# Nanobody mutations at a mixed polar and apolar site on a RelE/ParE family toxin

A surface that mixes charged and hydrophobic side chains poses a chemical problem: a binder must cover the apolar groups without stranding the charges away from water or a partner. The target here, a bacterial type II toxin-antitoxin system toxin of the RelE/ParE family, presents such a surface across helices and loops. All structures are models, and every verdict on binding comes from a prediction rather than a measurement.

Target sequence: MIKSFRDQETQKVFSRQRSRKLPPDIQQVAYRKLRMLSNAQTLADLRIPPANRLEKLAGDRAGQYSIRINDQWRICFEWHDGGAYKVEIVDYH

Starting nanobody: EVQLVESGGGVVQPGGSLRLSCVASRITVSERLMAWYRQTPGNQRDWLATIYRNGYTYYADSVKGRFTVSRDNAKNTVYLQMNSLRPEDTALYYCRDGDDGYWGQGTLVTVSS

Backbone model:
Amino acid sequence: MIKSFRDQETQKVFSRQRSRKLPPDIQQVAYRKLRMLSNAQTLADLRIPPANRLEKLAGDRAGQYSIRINDQWRICFEWHDGGAYKVEIVDYH
Amino acid sequence: EVQLVESGGGVVQPGGSLRLSCVASRITVSERLMAWYRQTPGNQRDWLATIYRNGYTYYADSVKGRFTVSRDNAKNTVYLQMNSLRPEDTALYYCRDGDDGYWGQGTLVTVSS
Repeated sequence: MIKSFRDQETQKVFSRQRSRKLPPDIQQVAYRKLRMLSNAQTLADLRIPPANRLEKLAGDRAGQYSIRINDQWRICFEWHDGGAYKVEIVDYH
Repeated sequence: EVQLVESGGGVVQPGGSLRLSCVASRITVSERLMAWYRQTPGNQRDWLATIYRNGYTYYADSVKGRFTVSRDNAKNTVYLQMNSLRPEDTALYYCRDGDDGYWGQGTLVTVSS
């Protein structure tokens, strides 16, 4: 379950509202991945499909995880209490 | 021992339909993330579809709109309904328990005229 968003644009995408700030070509896939995140009961649920490339982040994002939208874009989040927090669509160029 | 047994594969013409079954023993499918994969010779197993414990389903783009994953908890069975089959869907089809990673032995689907 998604418990909070880090930004308004990610919240818009999850609410099926178009974001004018995010690329239009990623928003449908991002919505599907946010739905996966919302329906996961454990962090391990996100290992499937393998294309999610579930990753524990390091450095300035230590304490976060990510799943991929594509080779460049990711959804980053914190995971605790059976839920996702501070969920954010991030440009990972 | 845990067993997943796939069935329902066969030979079908392009545009046809098949329904695959995965009967589980020693695990309860409604308590697990369950998934379908397929494999062609010399390639990795490709993920196709997932059914979450809460019944939410998710599909690979290559099969979305053509394939449907479902389950019957009373029969401890997961299904894959395959419609509008194409020659490129020819493969060995597997179900997988996503929690512990058990695999079935697979059921062969051949799509040819």

Numbering is sequential along each chain and follows no antibody scheme. Each design mutates, and is compared with, the template, meaning the best design so far. Mutated residues always belong to the nanobody.

## 1. Positions 53 and 98

The first design has glutamine in place of Arg53 and proline in place of Gly98. In CDR2, Arg53 lies against target Gln41 and forms a salt bridge with target Asp45; in CDR3, Gly98 grazes target Ile48. The design ranks far worse, with no reliable binding mode. Either the lost charge or proline's backbone constraint could be responsible.

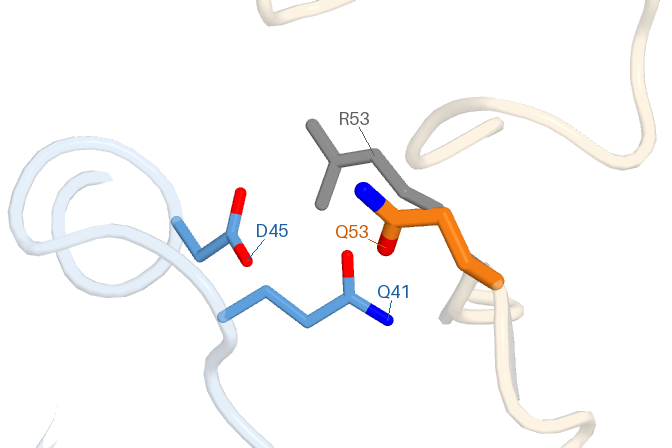
Glutamine in place of Arg53, overlaid on the template pose near target Gln41 and Asp45, with the old side chain gray, the new one orange and target residues blue. In every panel, a dashed line is a polar contact in that particular model; only those that persist from model to model count as bonds in the text.

## 2. Position 56

Glutamine is put in place of Tyr56, a CDR2 residue resting on target Arg35 and Asn39. The modelled interaction gets much weaker, and the nanobody's placement becomes uncertain. A flexible amide may be a poor substitute for the ring in this setting.

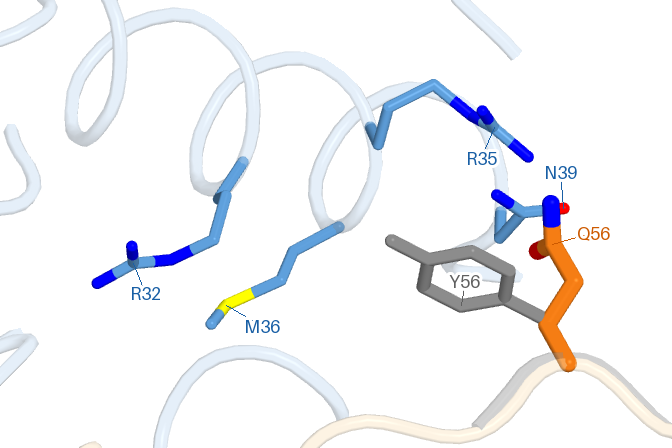
Glutamine in place of Tyr56, overlaid on the template pose near target Arg35 and Asn39.

## 3. Positions 56 and 58

This design carries leucine in place of Tyr56 and histidine in place of Tyr58. The first tyrosine meets target Arg35 and Asn39, and the second, also in CDR2, covers target Arg32, Met36 and Pro49. The pair is computed to be strongly unfavorable. No dependable complex emerges, and the two effects cannot be separated.

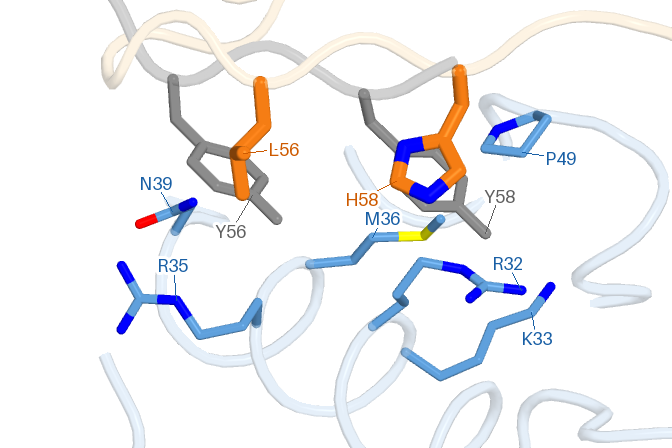
Leucine in place of Tyr56 and histidine in place of Tyr58, with target Arg32, Arg35, Met36, Asn39 and Pro49.

## 4. Position 50

Isoleucine goes in place of Thr50, a CDR2 residue that only brushes target Ile48. The ranking is essentially unchanged, and the template is kept. Ile50 does pack against Ile48, but nanobody Tyr52 loses target Met36 and Tyr58 loses target Pro49, so gain and loss may cancel.

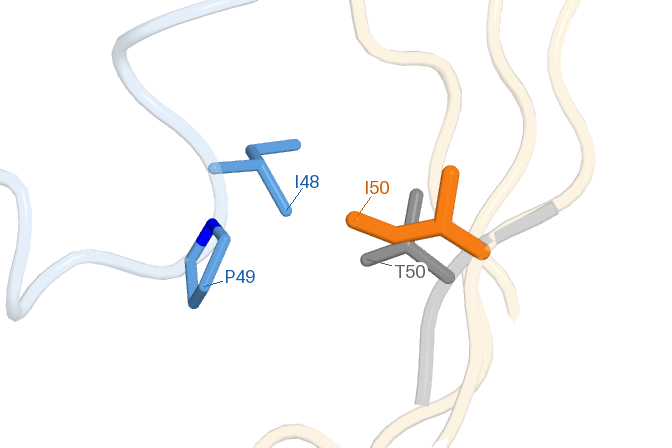
Isoleucine in place of Thr50, with target Ile48 and Pro49.

## 5. Position 52

Here tryptophan stands in place of Tyr52, the CDR2 ring lying on target Met36 and Asn39. The design is predicted to bind far worse and has no well-defined pose. The larger indole may not fit the space that tyrosine occupies.

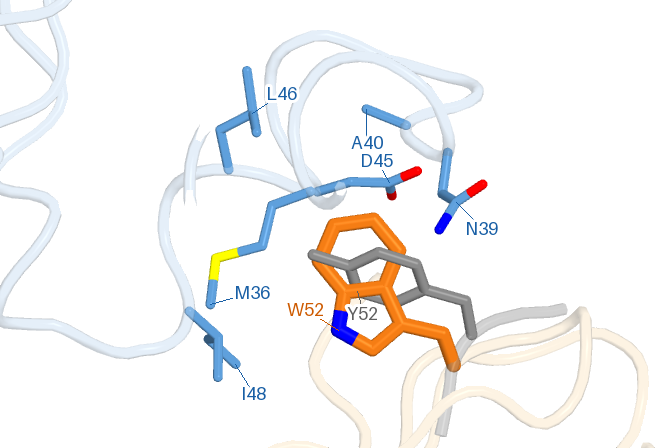
Tryptophan in place of Tyr52, with target Met36, Asn39 and Ala40.

## 6. Positions 33 and 56

The mutations are asparagine in place of Leu33 and phenylalanine in place of Tyr56. Leu33, in CDR1, sits against target Asp45 and Ile48, and Tyr56 against target Arg35 and Asn39. Together they are predicted to be very harmful, leaving the docking unresolved. A polar amide may suit Ile48 poorly, although the lost tyrosine hydroxyl could also matter.

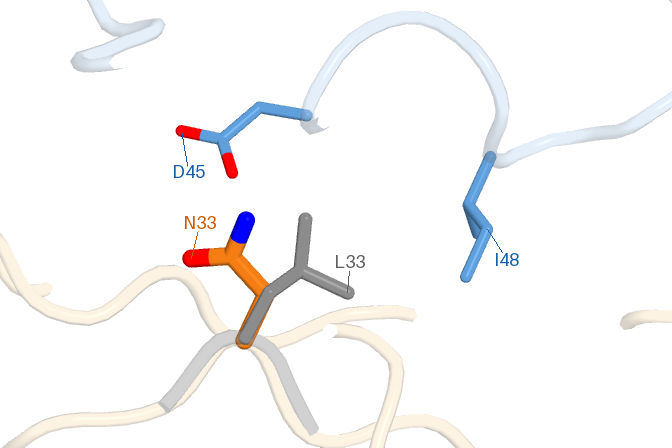
Asparagine in place of Leu33, overlaid on the template pose near target Asp45 and Ile48.

## 7. Position 98

Alanine is introduced in place of Gly98, which makes marginal contact with target Ile48. The design ranks much worse, without a trustworthy pose. So faint a contact does not explain this; the loop may need glycine's backbone freedom or lack room for a side chain, which would also fit the proline result.

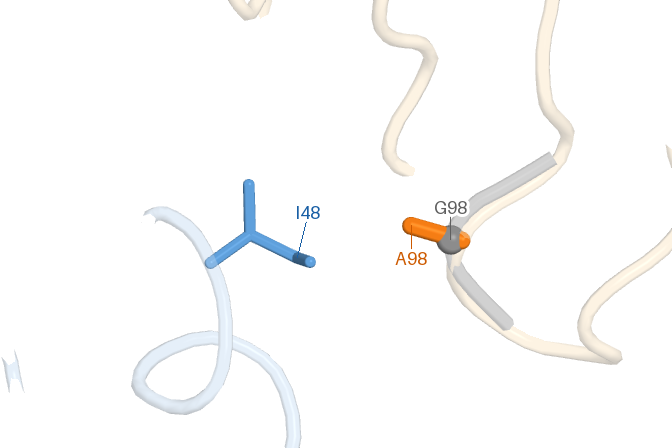
Alanine in place of Gly98, with target Ile48.

## 8. Position 33

This design has isoleucine in place of Leu33, the neighbor of target Asp45 and Ile48. Predicted binding falls sharply, and no clear orientation is found. Because the two residues are hydrophobic isomers, shape is the likely issue: isoleucine branches closer to the backbone.

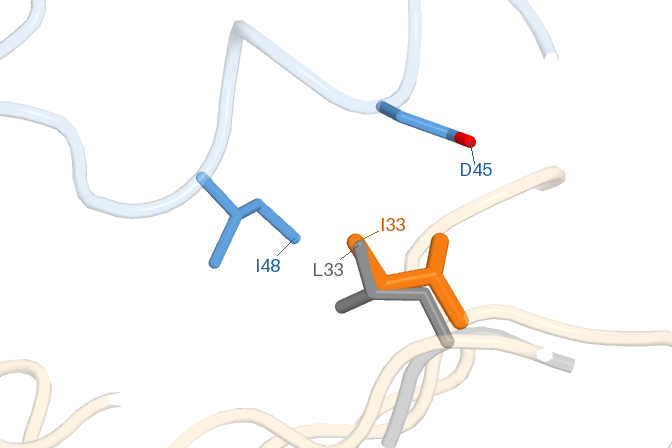
Isoleucine in place of Leu33, with target Asp45 and Ile48.

## 9. Positions 33 and 58

Valine in place of Leu33 is combined with arginine in place of Tyr58. The leucine touches target Asp45 and Ile48, and the tyrosine target Arg32, Met36 and Pro49. The combination is computed to be highly unfavorable and yields no credible complex. Valine shares isoleucine's branching, and the new arginine may be repelled by Arg32, but neither effect is isolated.

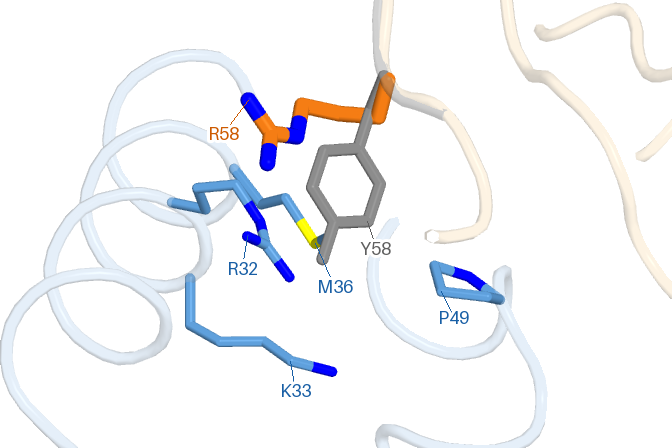
Arginine in place of Tyr58, overlaid on the template pose near target Arg32, Met36 and Pro49.

## 10. Position 58

Isoleucine is put in place of Tyr58, whose ring spans target Arg32, Met36 and Pro49. The modelled interaction gets stronger, and this design becomes the template.

Ile58 packs against target Arg32, Arg35 and Met36. Nearby, nanobody Trp47 gains contact with Met36, Tyr56 forms a hydrogen bond to Arg35, and Lys64 no longer sits close to the like charge of Arg32. A compact apolar side chain probably suits the methionine and the arginines' hydrocarbon stems, while letting its neighbors settle.

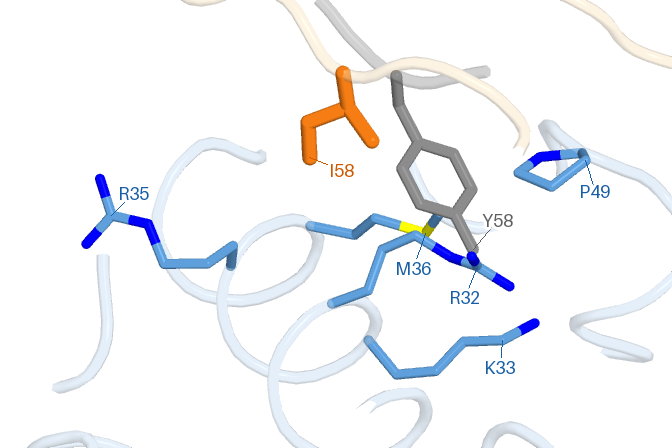
Isoleucine in place of Tyr58, with target Arg32, Arg35, Met36 and Pro49.

## 11. Position 56

Next comes alanine in place of Tyr56, which now hydrogen-bonds to target Arg35 and packs against both it and Asn39. The mutation is predicted to be helpful and joins Ile58 in the template.

Ala56 retains the Asn39 contact, and nanobody Thr57 gains a backbone hydrogen bond to Arg35. Removing the ring may give the arginine access to the main chain. Glutamine, leucine and phenylalanine might be too large to allow this, but they were tried before Ile58 was present, the latter two with other mutations.

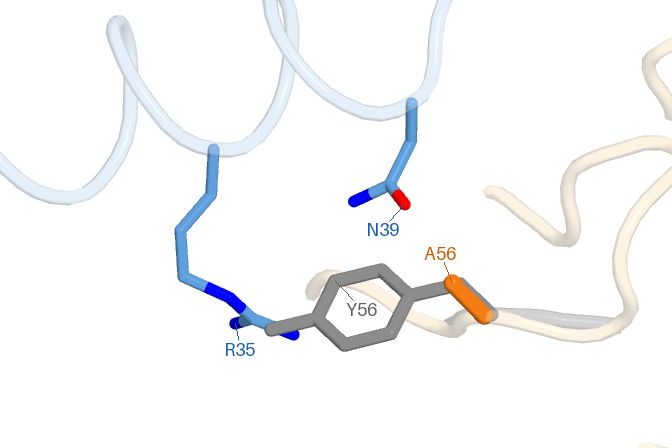
Alanine in place of Tyr56, with target Arg35 and Asn39.

## 12. Positions 52 and 58

This design has serine in place of Tyr52 and tyrosine in place of Ile58. In the template, Tyr52 contacts target Asn39 and Ala40, and Ile58 contacts target Arg32, Arg35 and Met36. It ranks far worse and adopts no reliable pose. Serine may leave a gap, and the mutation at 58 undoes an earlier gain; their shares are unknown.

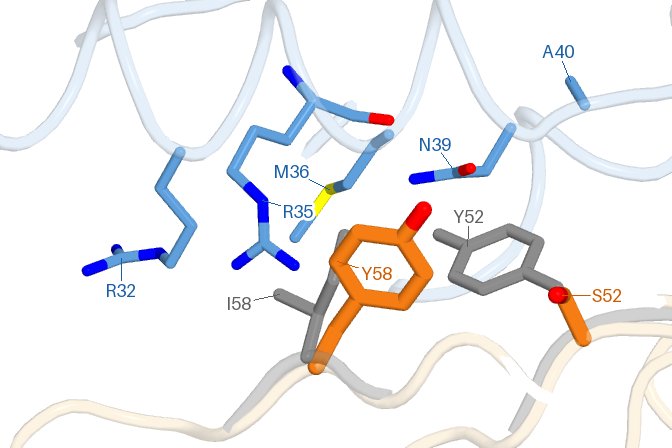
Serine in place of Tyr52 and tyrosine in place of Ile58, overlaid on the template pose near target Arg32, Arg35, Met36, Asn39 and Ala40.

## 13. Positions 59 and 96

The mutations are arginine in place of Tyr59, a CDR2 residue that skims target Arg32, and asparagine in place of Arg96, a CDR3 residue packed against target Ile48. The design is predicted to bind better, so both are carried forward.

Arg59 also only skims Arg32, and Asn96 has no persistent target contact, so the contacts do not explain the gain. Removing bulk beside Ile48 might help, but neither mutation can take the credit alone.

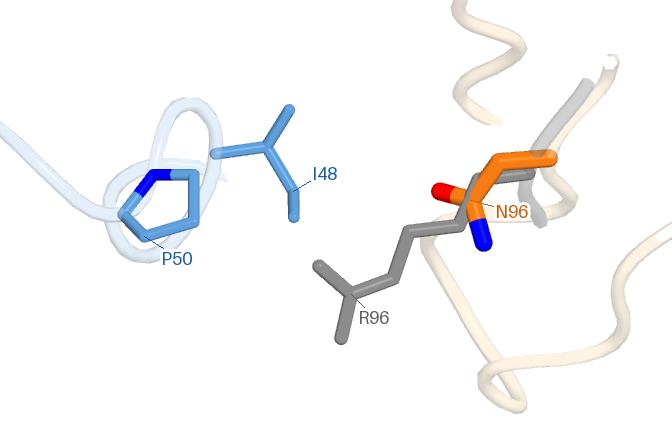
Asparagine in place of Arg96, with target Ile48 and Pro50.

## 14. Positions 58 and 59

Tyrosine returns in place of both Ile58, which lies on target Arg32, Arg35 and Met36, and Arg59, which scarcely reaches Arg32. The modelled interaction becomes much weaker and the pose uncertain. This agrees with a preference for isoleucine at 58, though position 59 may contribute.

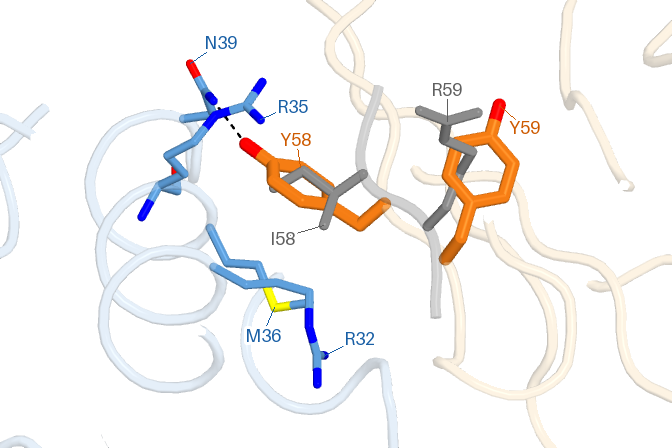
Tyrosine in place of Ile58 and Arg59, with target Arg32, Arg35, Met36 and Asn39.

## 15. Position 96

Phenylalanine is placed in the position of Asn96, which has no lasting contact with the target. The mutation is computed to be strongly unfavorable. Phe96 packs against target Ile48, while nanobody Tyr52 loses target Met36. Bulk here, as perhaps with the original arginine, may disturb packing elsewhere, so an added hydrophobic contact need not help.

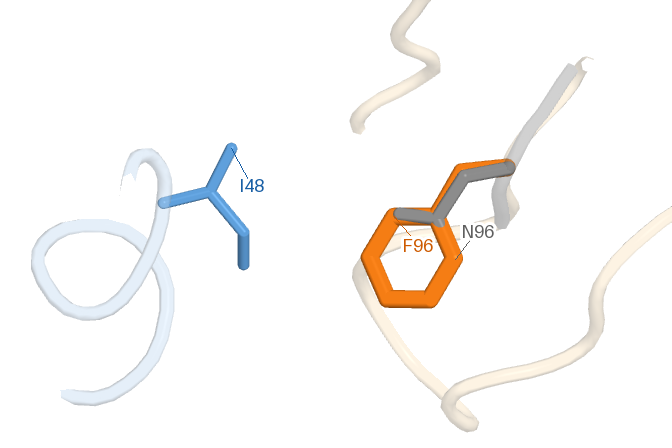
Phenylalanine in place of Asn96, with target Ile48.

## 16. Position 101

Aspartate goes in place of Gly101, a CDR3 residue without steady target contact. The mutation is predicted to be harmless but no improvement, and is not kept. Asp101 likewise stays clear of the target, which probably explains the indifference.

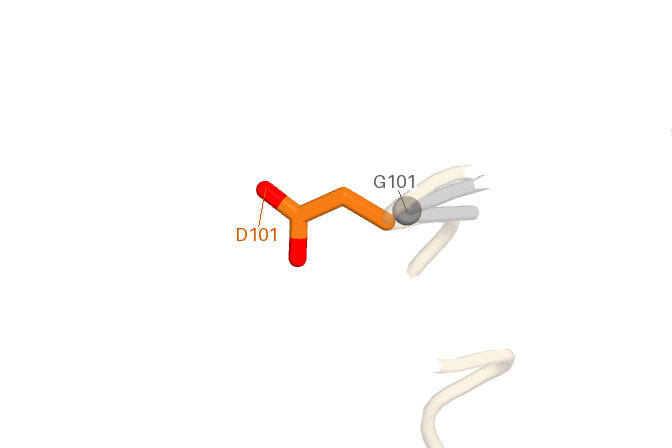
Aspartate in place of Gly101, with no target residue near enough to draw.

## 17. Positions 33 and 53

This design has methionine in place of Leu33, which contacts target Asp45 and Ile48, and lysine in place of Arg53, which lies on target Gln41 and pairs with Asp45. It ranks far worse, with no convincing binding mode. Hydrophobicity and charge are both conserved, suggesting that exact geometry matters at one or both positions.

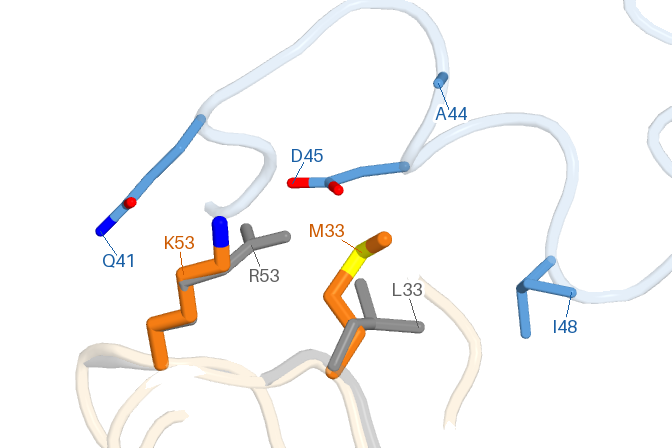
Methionine in place of Leu33 and lysine in place of Arg53, overlaid on the template pose near target Gln41, Asp45 and Ile48.

## The best design and what the target favors

Design 13 is the best overall, carrying Ala56, Ile58, Arg59 and Asn96. It ranks far better than the starting nanobody, and its interface is predicted with confidence.

Final sequence: EVQLVESGGGVVQPGGSLRLSCVASRITVSERLMAWYRQTPGNQRDWLATIYRNGATIRADSVKGRFTVSRDNAKNTVYLQMNSLRPEDTALYYCNDGDDGYWGQGTLVTVSS

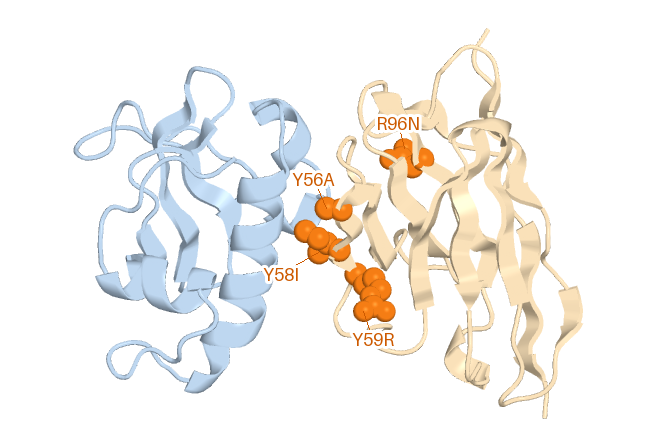
The final complex, with the target pale blue, the nanobody pale orange and side chains that differ from the start as orange spheres.

CDR2 carries much of the modelled interface. Against the target helix bearing Arg32, Arg35, Met36 and Asn39, the predictions favor compact, apolar isoleucine at nanobody position 58 and, alongside it, alanine at 56, with the Thr57 backbone available to Arg35. Tyr52 covers Met36 and Asn39, and Asn54 hydrogen-bonds to Asn39.

Around target Asp45 and Ile48, the predictions favor keeping the nanobody's Leu33, Gly98 and salt-bridging Arg53, although Arg53 was only mutated together with other residues. The framework contributes too, through positions never varied: Trp47 lies on target Met36 and Pro49, Tyr37 meets Pro50, and Asp61 forms a salt bridge with Arg32. Nanobody Asp99 remains near the like charge of Asp45, an untested possible liability.

Arg59 and Asn96 are favored as a pair. The predictions argue against tryptophan at 52, phenylalanine at 96, isoleucine at 33, a side chain at 98 and a return to tyrosine at 58. Extra packing on target Ile48 brings no predicted gain in the designs where it costs Tyr52 its contact with Met36.